# Mutating a minibinder against a Deinococcus cupin domain-containing protein

The target was a cupin domain-containing protein from Deinococcus.

Target sequence: MHDLPTLSLFGSRPPVGKPIPARPIQRASIVALMALLAGAASAQAPGVTLRAGHANLFTGQPAEINVEQDVLELAPGACTGVHEHGGPGLETVISGTITVDTRGETSRRTVRAGQMYVIPVGVVHNVCNPGRVPAVFTAALLLPRGAAAVTPR

Starting binder sequence: MTKKELREKMKEIFKKLGFSEDQIDEFVDVLEEAQEEFGFSDEDMIEIAKMIAENIRKAQEEAQ

Modelled complex:
């Protein structure tokens, strides 16, 4: 049995809002709006391109989660910059290779095409492309209401 | 459905994309924790898993 980190993957919960109906709003409308909000910090770093982004709101008991999904491209040698997320990130490398440097850890993690990686909420990290070709990866962020997708550190 | 049945359904969604069991287990562990923490229905969890998998699938197609 694998132990989870001592801190919850979701950390401290944000203030509780009122429930929204269980059925999500149509994907196309939600995706367009949330993609613009979700991608701002990532799109600003040199050599980082947001290829696609969308978000969908899910109502639980008692809180809401915004499921934000991004497709990011890192040019050779580019990095996202040091940051954290307001919810856990489920990430998948599509093509190329990335490295993940996590604050407080001495070893770098290498993630290759066809591999998945989880980043717990609030974990400060930097993602870089050490290779000579573009690296493409997806990120799904499970964001409690009021949690920021990206906070630069 | 049972927790075991739901877990297997979510794993099947990701298996179609060609990932290893260990990697899929890591994703599904997060999804299960989200369901427990926020009280999502089994139906919502399946939808969330499908949406995540579809985004990955589309990105894989574009990379070819």
């Amino acid at each position: 049995m694998h132990d989870l980190p001592t801190l919850s993957l979701f950390g401290s919960r944000p203030p509780v809002g009122k429930p929204i109906p269980a059925r999500p709003i149509q994907r196309a409308s939600i995706v367009a709006l949330m993609a613009l909000l979700a991608g701002a910090a990532s799109a600003q770093a040199p050599g980082v391109t947001l290829r696609a982004g969308h978000a969908n709101l899910f109502t639980g008991q008692p809180a809401e989660i915004n499921v934000e999904q991004d497709v990011l491209e890192l040019a050779p040698g580019a990095c996202t910059g040091v940051h954290e997320h307001g919810g856990p990130g489920l990430e998948t490398v599509i093509s190329g290779t990335i490295t993940v440097d996590t604050r407080g850890e001495t070893s770098r993690r290498t993630v290759r095409a066809g591999q998945m990686y989880v980043i717990p909420v609030g974990v400060v990290h930097n993602v870089c492309n050490p290779g000579r070709v573009p690296a493409v990866f997806t990120a799904a962020l499970l964001l409690p209401r009021g949690a920021a997708a990206v906070t630069p550190r | 459905m049972t927790k075991k049945e739901l877990r297997e359904k979510m794993k099947e969604i990701f298996k179609k994309l060609g990932f290893s069991e260990d990697q899929i287990d890591e994703f599904v562990d997060v999804l299960e924790e989200a369901q427990e923490e926020f009280g999502f229905s089994d139906e919502d969890m399946i939808e969330i898993a499908k949406m995540i998998a579809e985004n990955i699938r589309k990105a894989q197609e574009e990379a070819q």

All structures and binding outcomes described here were predicted by computer, and none was measured.

## Round 1: E47R

E47R was predicted to be neutral. In the binder's third helix, E47 lay against target F58, and arginine did the same. Both side chains have a nonpolar stem that can rest on an aromatic ring, which may explain why reversing the charge mattered so little. The starting design remained the parent sequence.

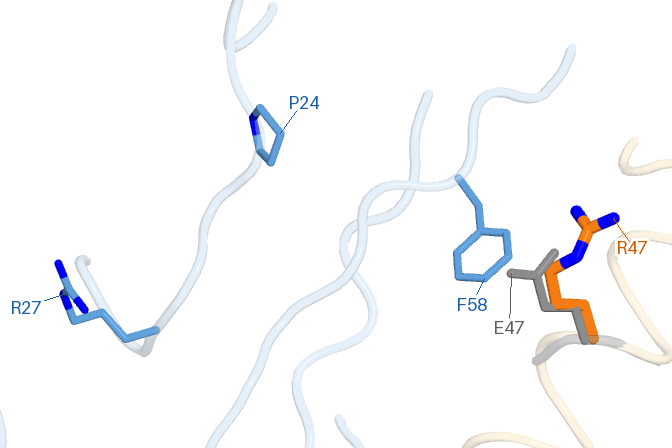
E47R is shown with target P24, R27 and F58, with the old side chain in gray, the new one in orange and target residues in blue. Only one of the repeated predictions is pictured each time, with dashes for its possible hydrogen bonds; the text goes by what most predictions agree on, which may be fewer bonds.

## Round 2: M51D+E61A

The pair M51D+E61A was computed to be neutral and was not kept. In helix 3 of the binder, M51 had packed against target N56 and F58. Aspartate exchanged that packing for hydrogen bonds to target H54, N56 and Q69, while keeping the backbone hydrogen bond to Q69. Binder N55 also bonded to target Q69, and binder E47 left target F58. Position 61, farther along the helix, had no lasting target contact as either residue.

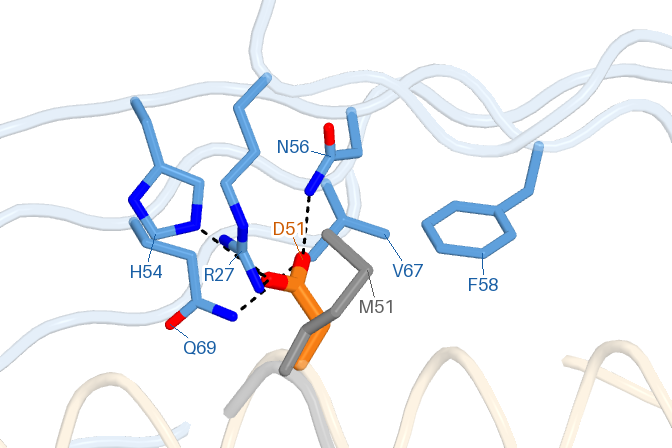
M51D is shown with target H54, N56, F58 and Q69.

## Round 3: N55L

For N55L, the prediction was no appreciable change. This helix 3 asparagine had touched target H54 and Q69. Leucine stayed on Q69 but traded H54 for target V71 and T138, whose methyl groups suit a nonpolar neighbor. The site appeared to accept either kind of side chain, and the parent sequence kept asparagine.

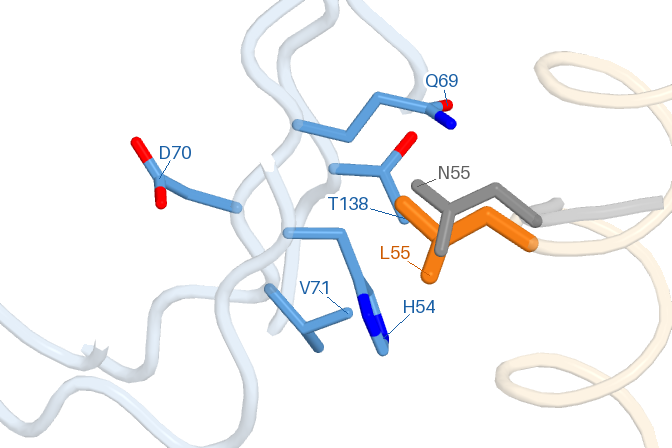
N55L is shown with target H54, Q69, V71 and T138.

## Round 4: E47K

E47K brought neither a predicted gain nor a loss and was set aside. Lysine rested on target F58 just as glutamate and arginine had, again suggesting that this contact was indifferent to charge. In the loop between binder helices 2 and 3, G39 gained a backbone-to-backbone hydrogen bond with target Q61, with no evident benefit.

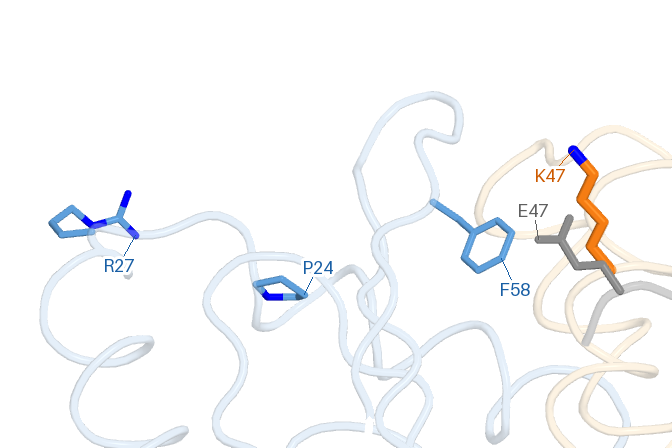
E47K is shown with target P24, R27 and F58.

## Round 5: E47Q

E47Q was predicted to be neutral, leaving the parent sequence unchanged. Glutamine removed the charge while preserving the shape of glutamate, and it retained the contact with target F58. Negative, positive and uncharged residues had now performed alike at binder position 47.

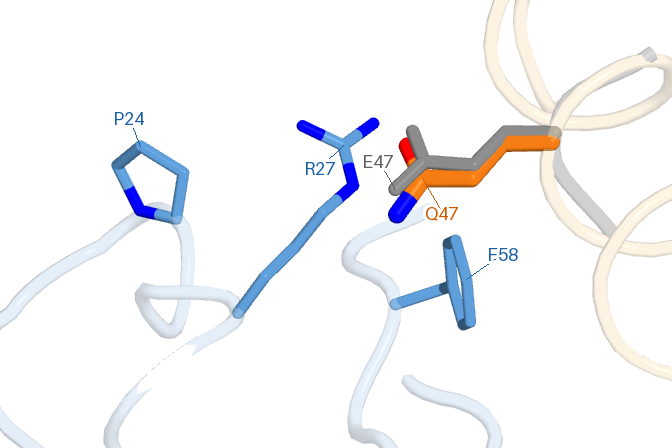
E47Q is shown with target P24, R27 and F58.

## Round 6: F14L+A63G

F14L+A63G was predicted to be deleterious and was discarded. Binder F14, in helix 1, had only grazed target M116, and binder A63, at the end of helix 3, had only grazed target I94. Neither replacement held a stable contact with the target.

Such marginal contacts hardly explain the result. A smaller residue at 14 might have loosened the binder's own core, and glycine tends to destabilize helices, but neither mutation was tested alone.

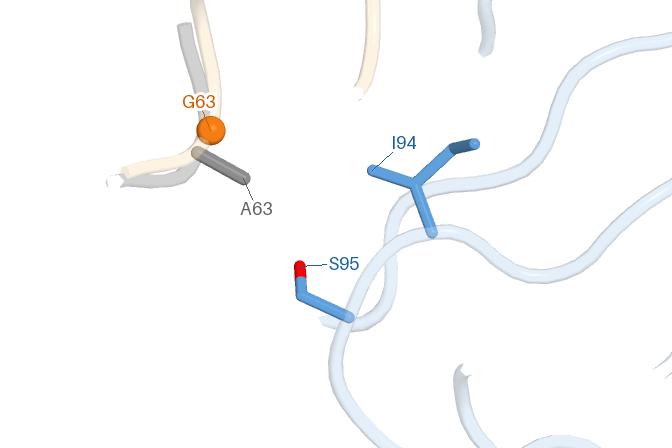
A63G is shown with target I94 and S95.

## Round 7: M51D

On its own, M51D was computed to be neutral and was not adopted. Aspartate again replaced methionine's packing on target N56 and F58 with hydrogen bonds to target H54, N56 and Q69, and the backbone bond to Q69 survived. Binder N55 gained a hydrogen bond to Q69, while binder I48 lost touch with target V67.

Polar groups must shed water to pair at an interface. That cost, together with the lost packing, plausibly offset the new bonds.

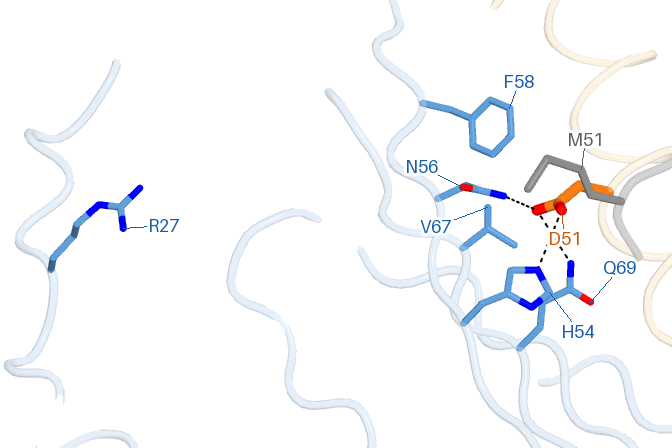
M51D is shown with target H54, N56, F58, V67 and Q69.

## Round 8: E47D+Q60R

Together, the helix 3 mutations E47D+Q60R were predicted to be neutral. Aspartate at 47 kept the contact with target F58 and added a salt bridge to target R27. Arginine at 60 lay against target I94, as glutamine had. Salt bridges exposed to water often contribute little, which could apply here, although the two mutations might also have offset each other. Neither was carried forward.

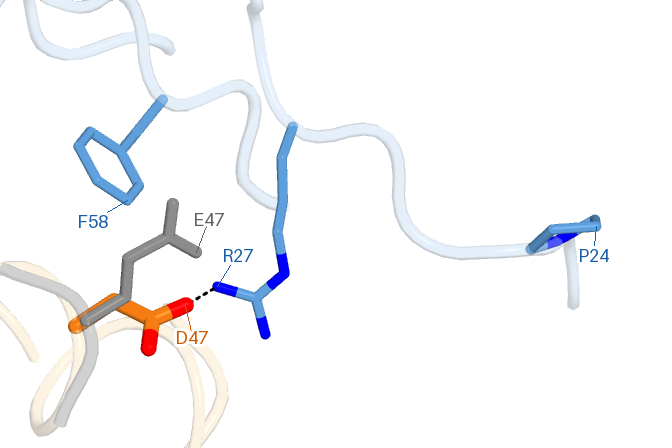
E47D is shown with target P24, R27 and F58.

## Round 9: F19M

F19M left predicted binding essentially unchanged. From the loop after the binder's first helix, F19 had covered target T92, G114 and M116, whereas methionine reached only M116. The ring's wider footprint therefore seemed dispensable when a flexible hydrophobic side chain took its place. The parent sequence retained phenylalanine.

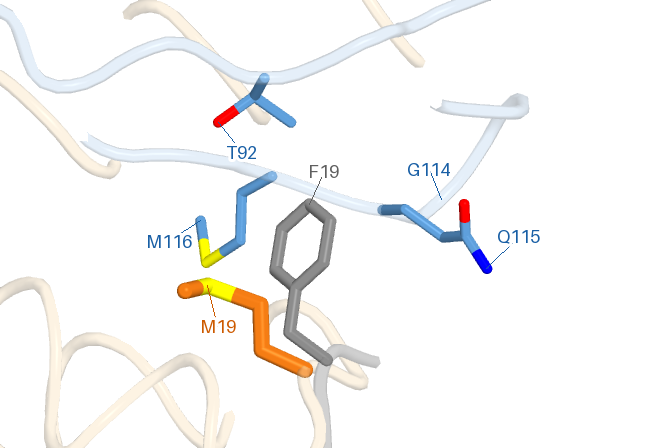
F19M is shown with target T92, G114 and M116.

## Round 10: A34V+I56V

The computed effect of A34V+I56V was neutral, and the pair was dropped. In binder helix 2, A34 had packed against target F10. Valine lost that contact and only brushed target I65, P88 and L142. In helix 3, shortening I56 to valine preserved its contact with target T92. These modest changes in hydrophobic bulk were tolerated together.

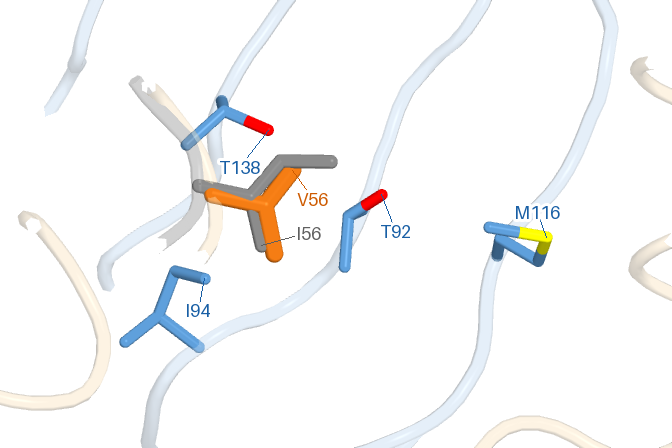
I56V is shown with target T92, I94, M116 and T138.

## Round 11: Q23S

Q23S was predicted to be neutral. Near the start of binder helix 2, Q23 had leaned on target M116, and the much shorter serine still touched it. A long side chain was apparently unnecessary for this contact. The parent sequence stayed as it was.

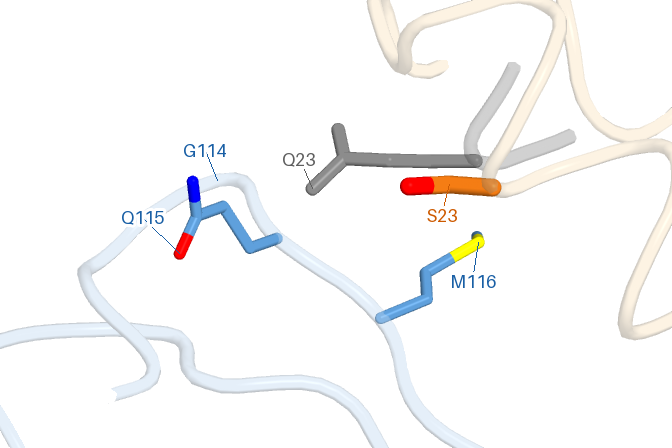
Q23S is shown with target G114, Q115 and M116.

## Round 12: E33N

E33N produced no clear predicted gain or loss and was not retained. From binder helix 2, E33 had hydrogen-bonded to the backbone of target L9 and packed against L9 and F10. Asparagine made no persistent contact. Binder A34 and F38 also lost target F10, and F38 lost target A63.

That so much could disappear without a predicted penalty suggests that the target loop carrying L9 and F10 was a loosely held edge of the interface.

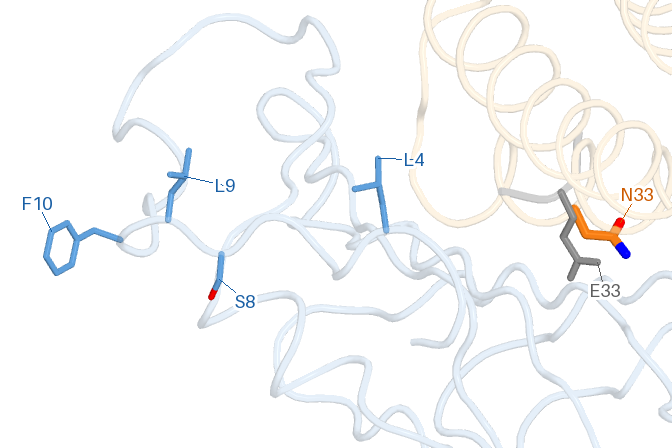
E33N is shown with target S8, L9 and F10.

## Round 13: I56L

I56L was computed to be neutral, so isoleucine stayed. Leucine maintained the helix 3 contact with target T92 and extended to target T138, while binder E47 formed a salt bridge with target R27. Along with the earlier valine, this suggested that position 56 accepted several aliphatic shapes.

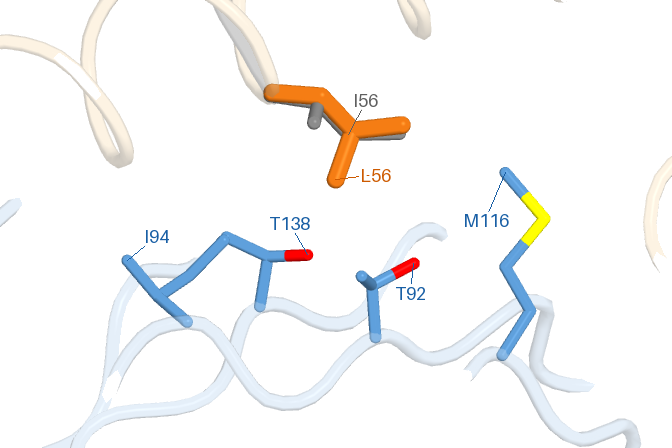
I56L is shown with target T92, I94, M116 and T138.

## Round 14: Q23D+E37Q

Q23D+E37Q was predicted to be beneficial and became the new parent sequence. Both mutations lay in binder helix 2. Aspartate at 23 kept glutamine's packing on target M116 and added a hydrogen bond to that residue's backbone. At 37, glutamate had barely reached target R13, whereas glutamine settled against target F10.

A short carboxylate is well suited to accepting a hydrogen bond from a strand's backbone, and an uncharged amide may sit more comfortably beside a hydrophobic ring. Either or both could have produced the predicted gain, since neither was tested separately.

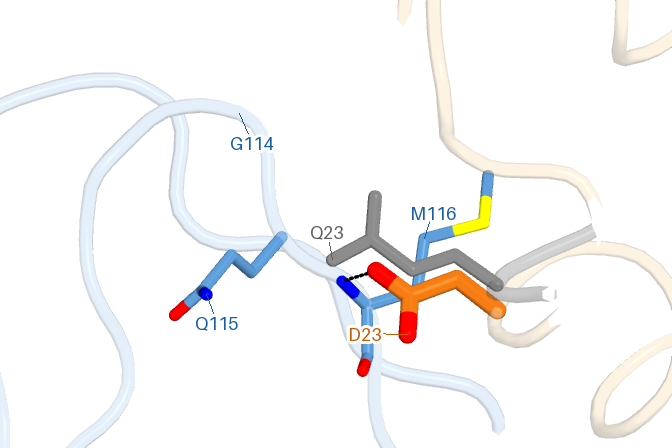
Q23D is shown with target G114, Q115 and M116.

## Round 15: F27M

F27M resulted in a predicted loss and was rejected. From helix 2, binder F27 had spread across target strand residues L90, E91, M116 and V118. Methionine held on to M116 alone, and binder F40 also lost contact with target T59. A broad, flat ring probably covered this largely hydrophobic surface in a way that a slender chain could not. The same substitution had been tolerated at binder position 19, so the two phenylalanines were not equally replaceable.

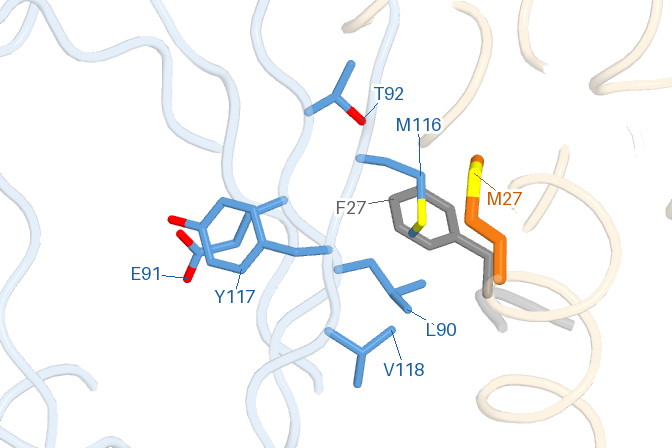
F27M is shown with target L90, E91, M116 and V118.

## Round 16: E33D

E33D was predicted to be neutral and was not carried forward. In the model of the current parent sequence, binder E33 no longer held a consistent target contact, and aspartate made none either. This agreed with E33N: the glutamate's interactions with the target loop appeared intermittent and dispensable.

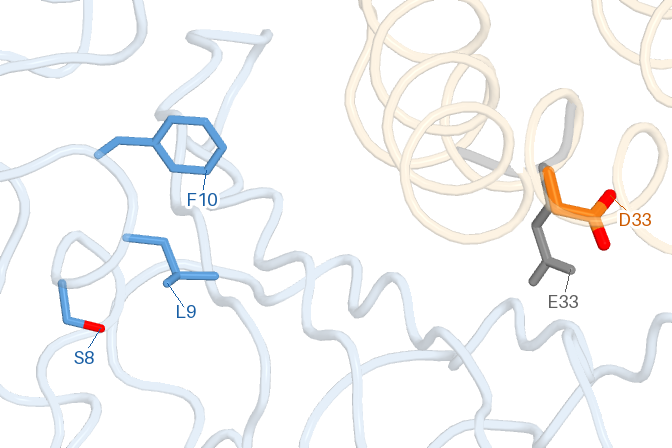
E33D is shown with target S8, L9 and F10.

## Round 17: F40L

F40L was computed to be favorable and joined Q23D+E37Q in the parent sequence. In the loop between binder helices 2 and 3, F40 had touched target F58, T59, G60 and I65. Leucine kept the hydrophobic partners, F58 and I65, and gave up the others. Nearby, binder F38 gained a contact with target E64.

The smaller side chain may have let the loop seat more comfortably against the target, although the contacts alone did not establish the cause.

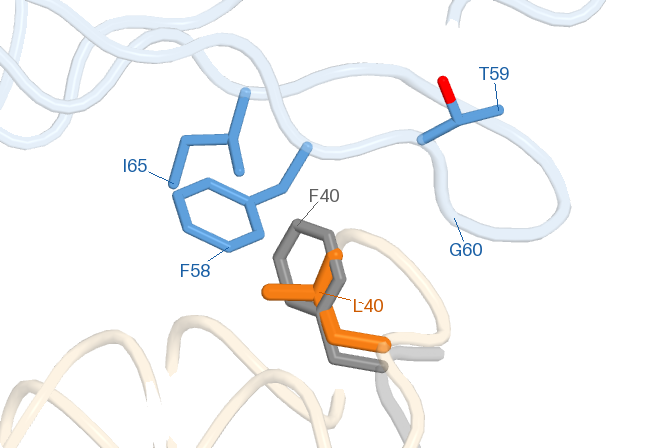
F40L is shown with target F58, T59, G60 and I65.

## Round 18: F27Y+D44Q

The prediction for F27Y+D44Q was neutral, and the parent sequence was retained. Tyrosine at binder position 27 still packed on target L90, E91 and M116, but no longer on V118. It added hydrogen bonds to the backbone of target L90, E91 and T92 and to the T92 side chain.

In binder helix 3, D44 had formed a salt bridge with target R27. Glutamine lost it, stayed against target F58 and bonded to the backbone of target T59, while binder L40 lost F58. The result fitted a preference for an aromatic ring at binder position 27, but a benefit from one mutation could have hidden a cost from the other.

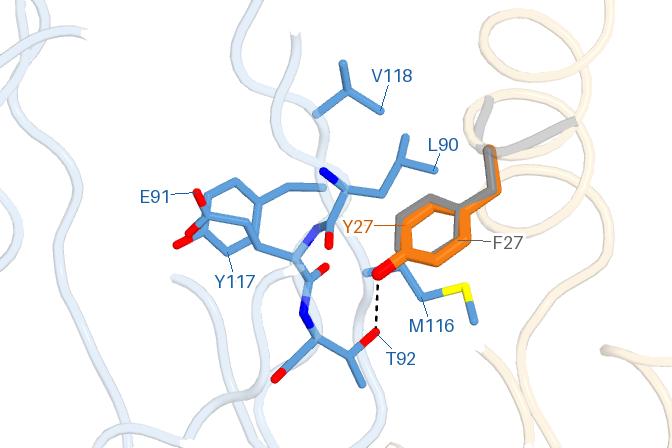
F27Y is shown with target L90, E91, T92, M116 and V118.

## Round 19: E47M

E47M was predicted to be neutral and was not kept. Methionine lay against target F58, like every other residue tried at this helix 3 position. Even a hydrophobic side chain offered no computed advantage, suggesting that the contact was peripheral.

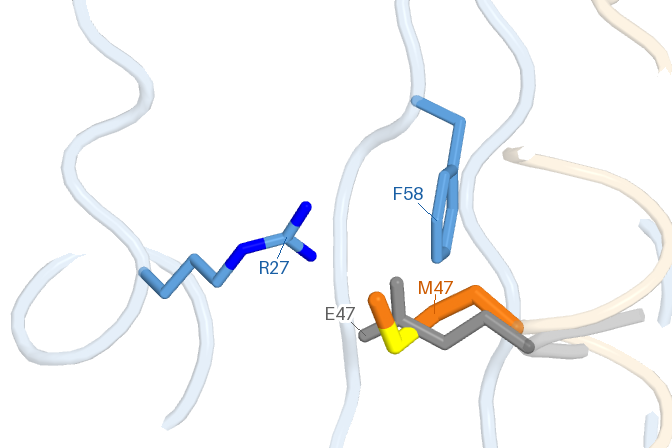
E47M is shown with target R27 and F58.

## The resulting design

The best design overall carried Q23D+E37Q+F40L. It showed a large predicted gain over the starting binder, and its interface was modelled with confidence.

Final binder sequence: MTKKELREKMKEIFKKLGFSEDDIDEFVDVLEEAQEQFGLSDEDMIEIAKMIAENIRKAQEEAQ

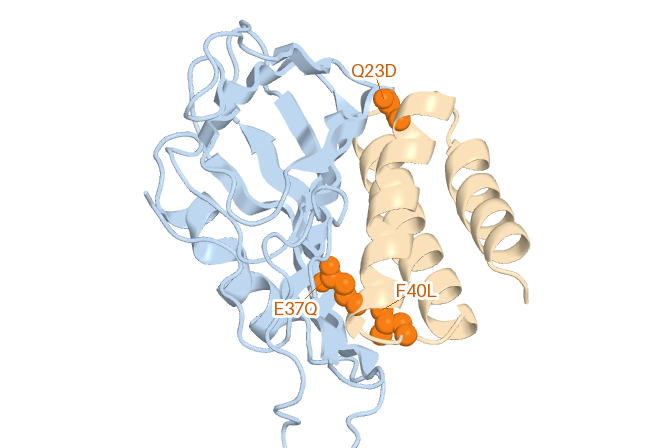
The whole final complex is shown with the target in pale blue, the binder in pale orange and the side chains changed by Q23D+E37Q+F40L as orange spheres.

## What this target wants from a binder

The predictions favored hydrophobic coverage of the target's strands, with an aromatic ring at binder position 27 over target L90, M116 and V118. Binder V30 and L31 shared that patch. Binder F38 lay against target F10, I65 and P144, while binder I48, I52 and A59 met target V67, A140 and V71, respectively. These supporting residues were never mutated, so their apparent need for nonpolar side chains rested on the modelled contacts alone.

At binder position 40, the predictions preferred leucine to phenylalanine beside target F58 and I65. They also favored the combination of aspartate at 23, bonded to the backbone of target M116, and glutamine at 37, against target F10.

Binder position 47 accepted charged, polar and hydrophobic residues. Positions 33, 51 and 55 also tolerated the replacements tried, as did positions 19 and 56 with other hydrophobic side chains.

The predictions argued against replacing the ring at binder position 27 with methionine, and against combining F14L with A63G. They also gave little reason to pursue contacts for their own sake: extra hydrogen bonds from position 51 and a salt bridge from position 47 came with no predicted gain, whereas a smaller side chain at position 40 brought one.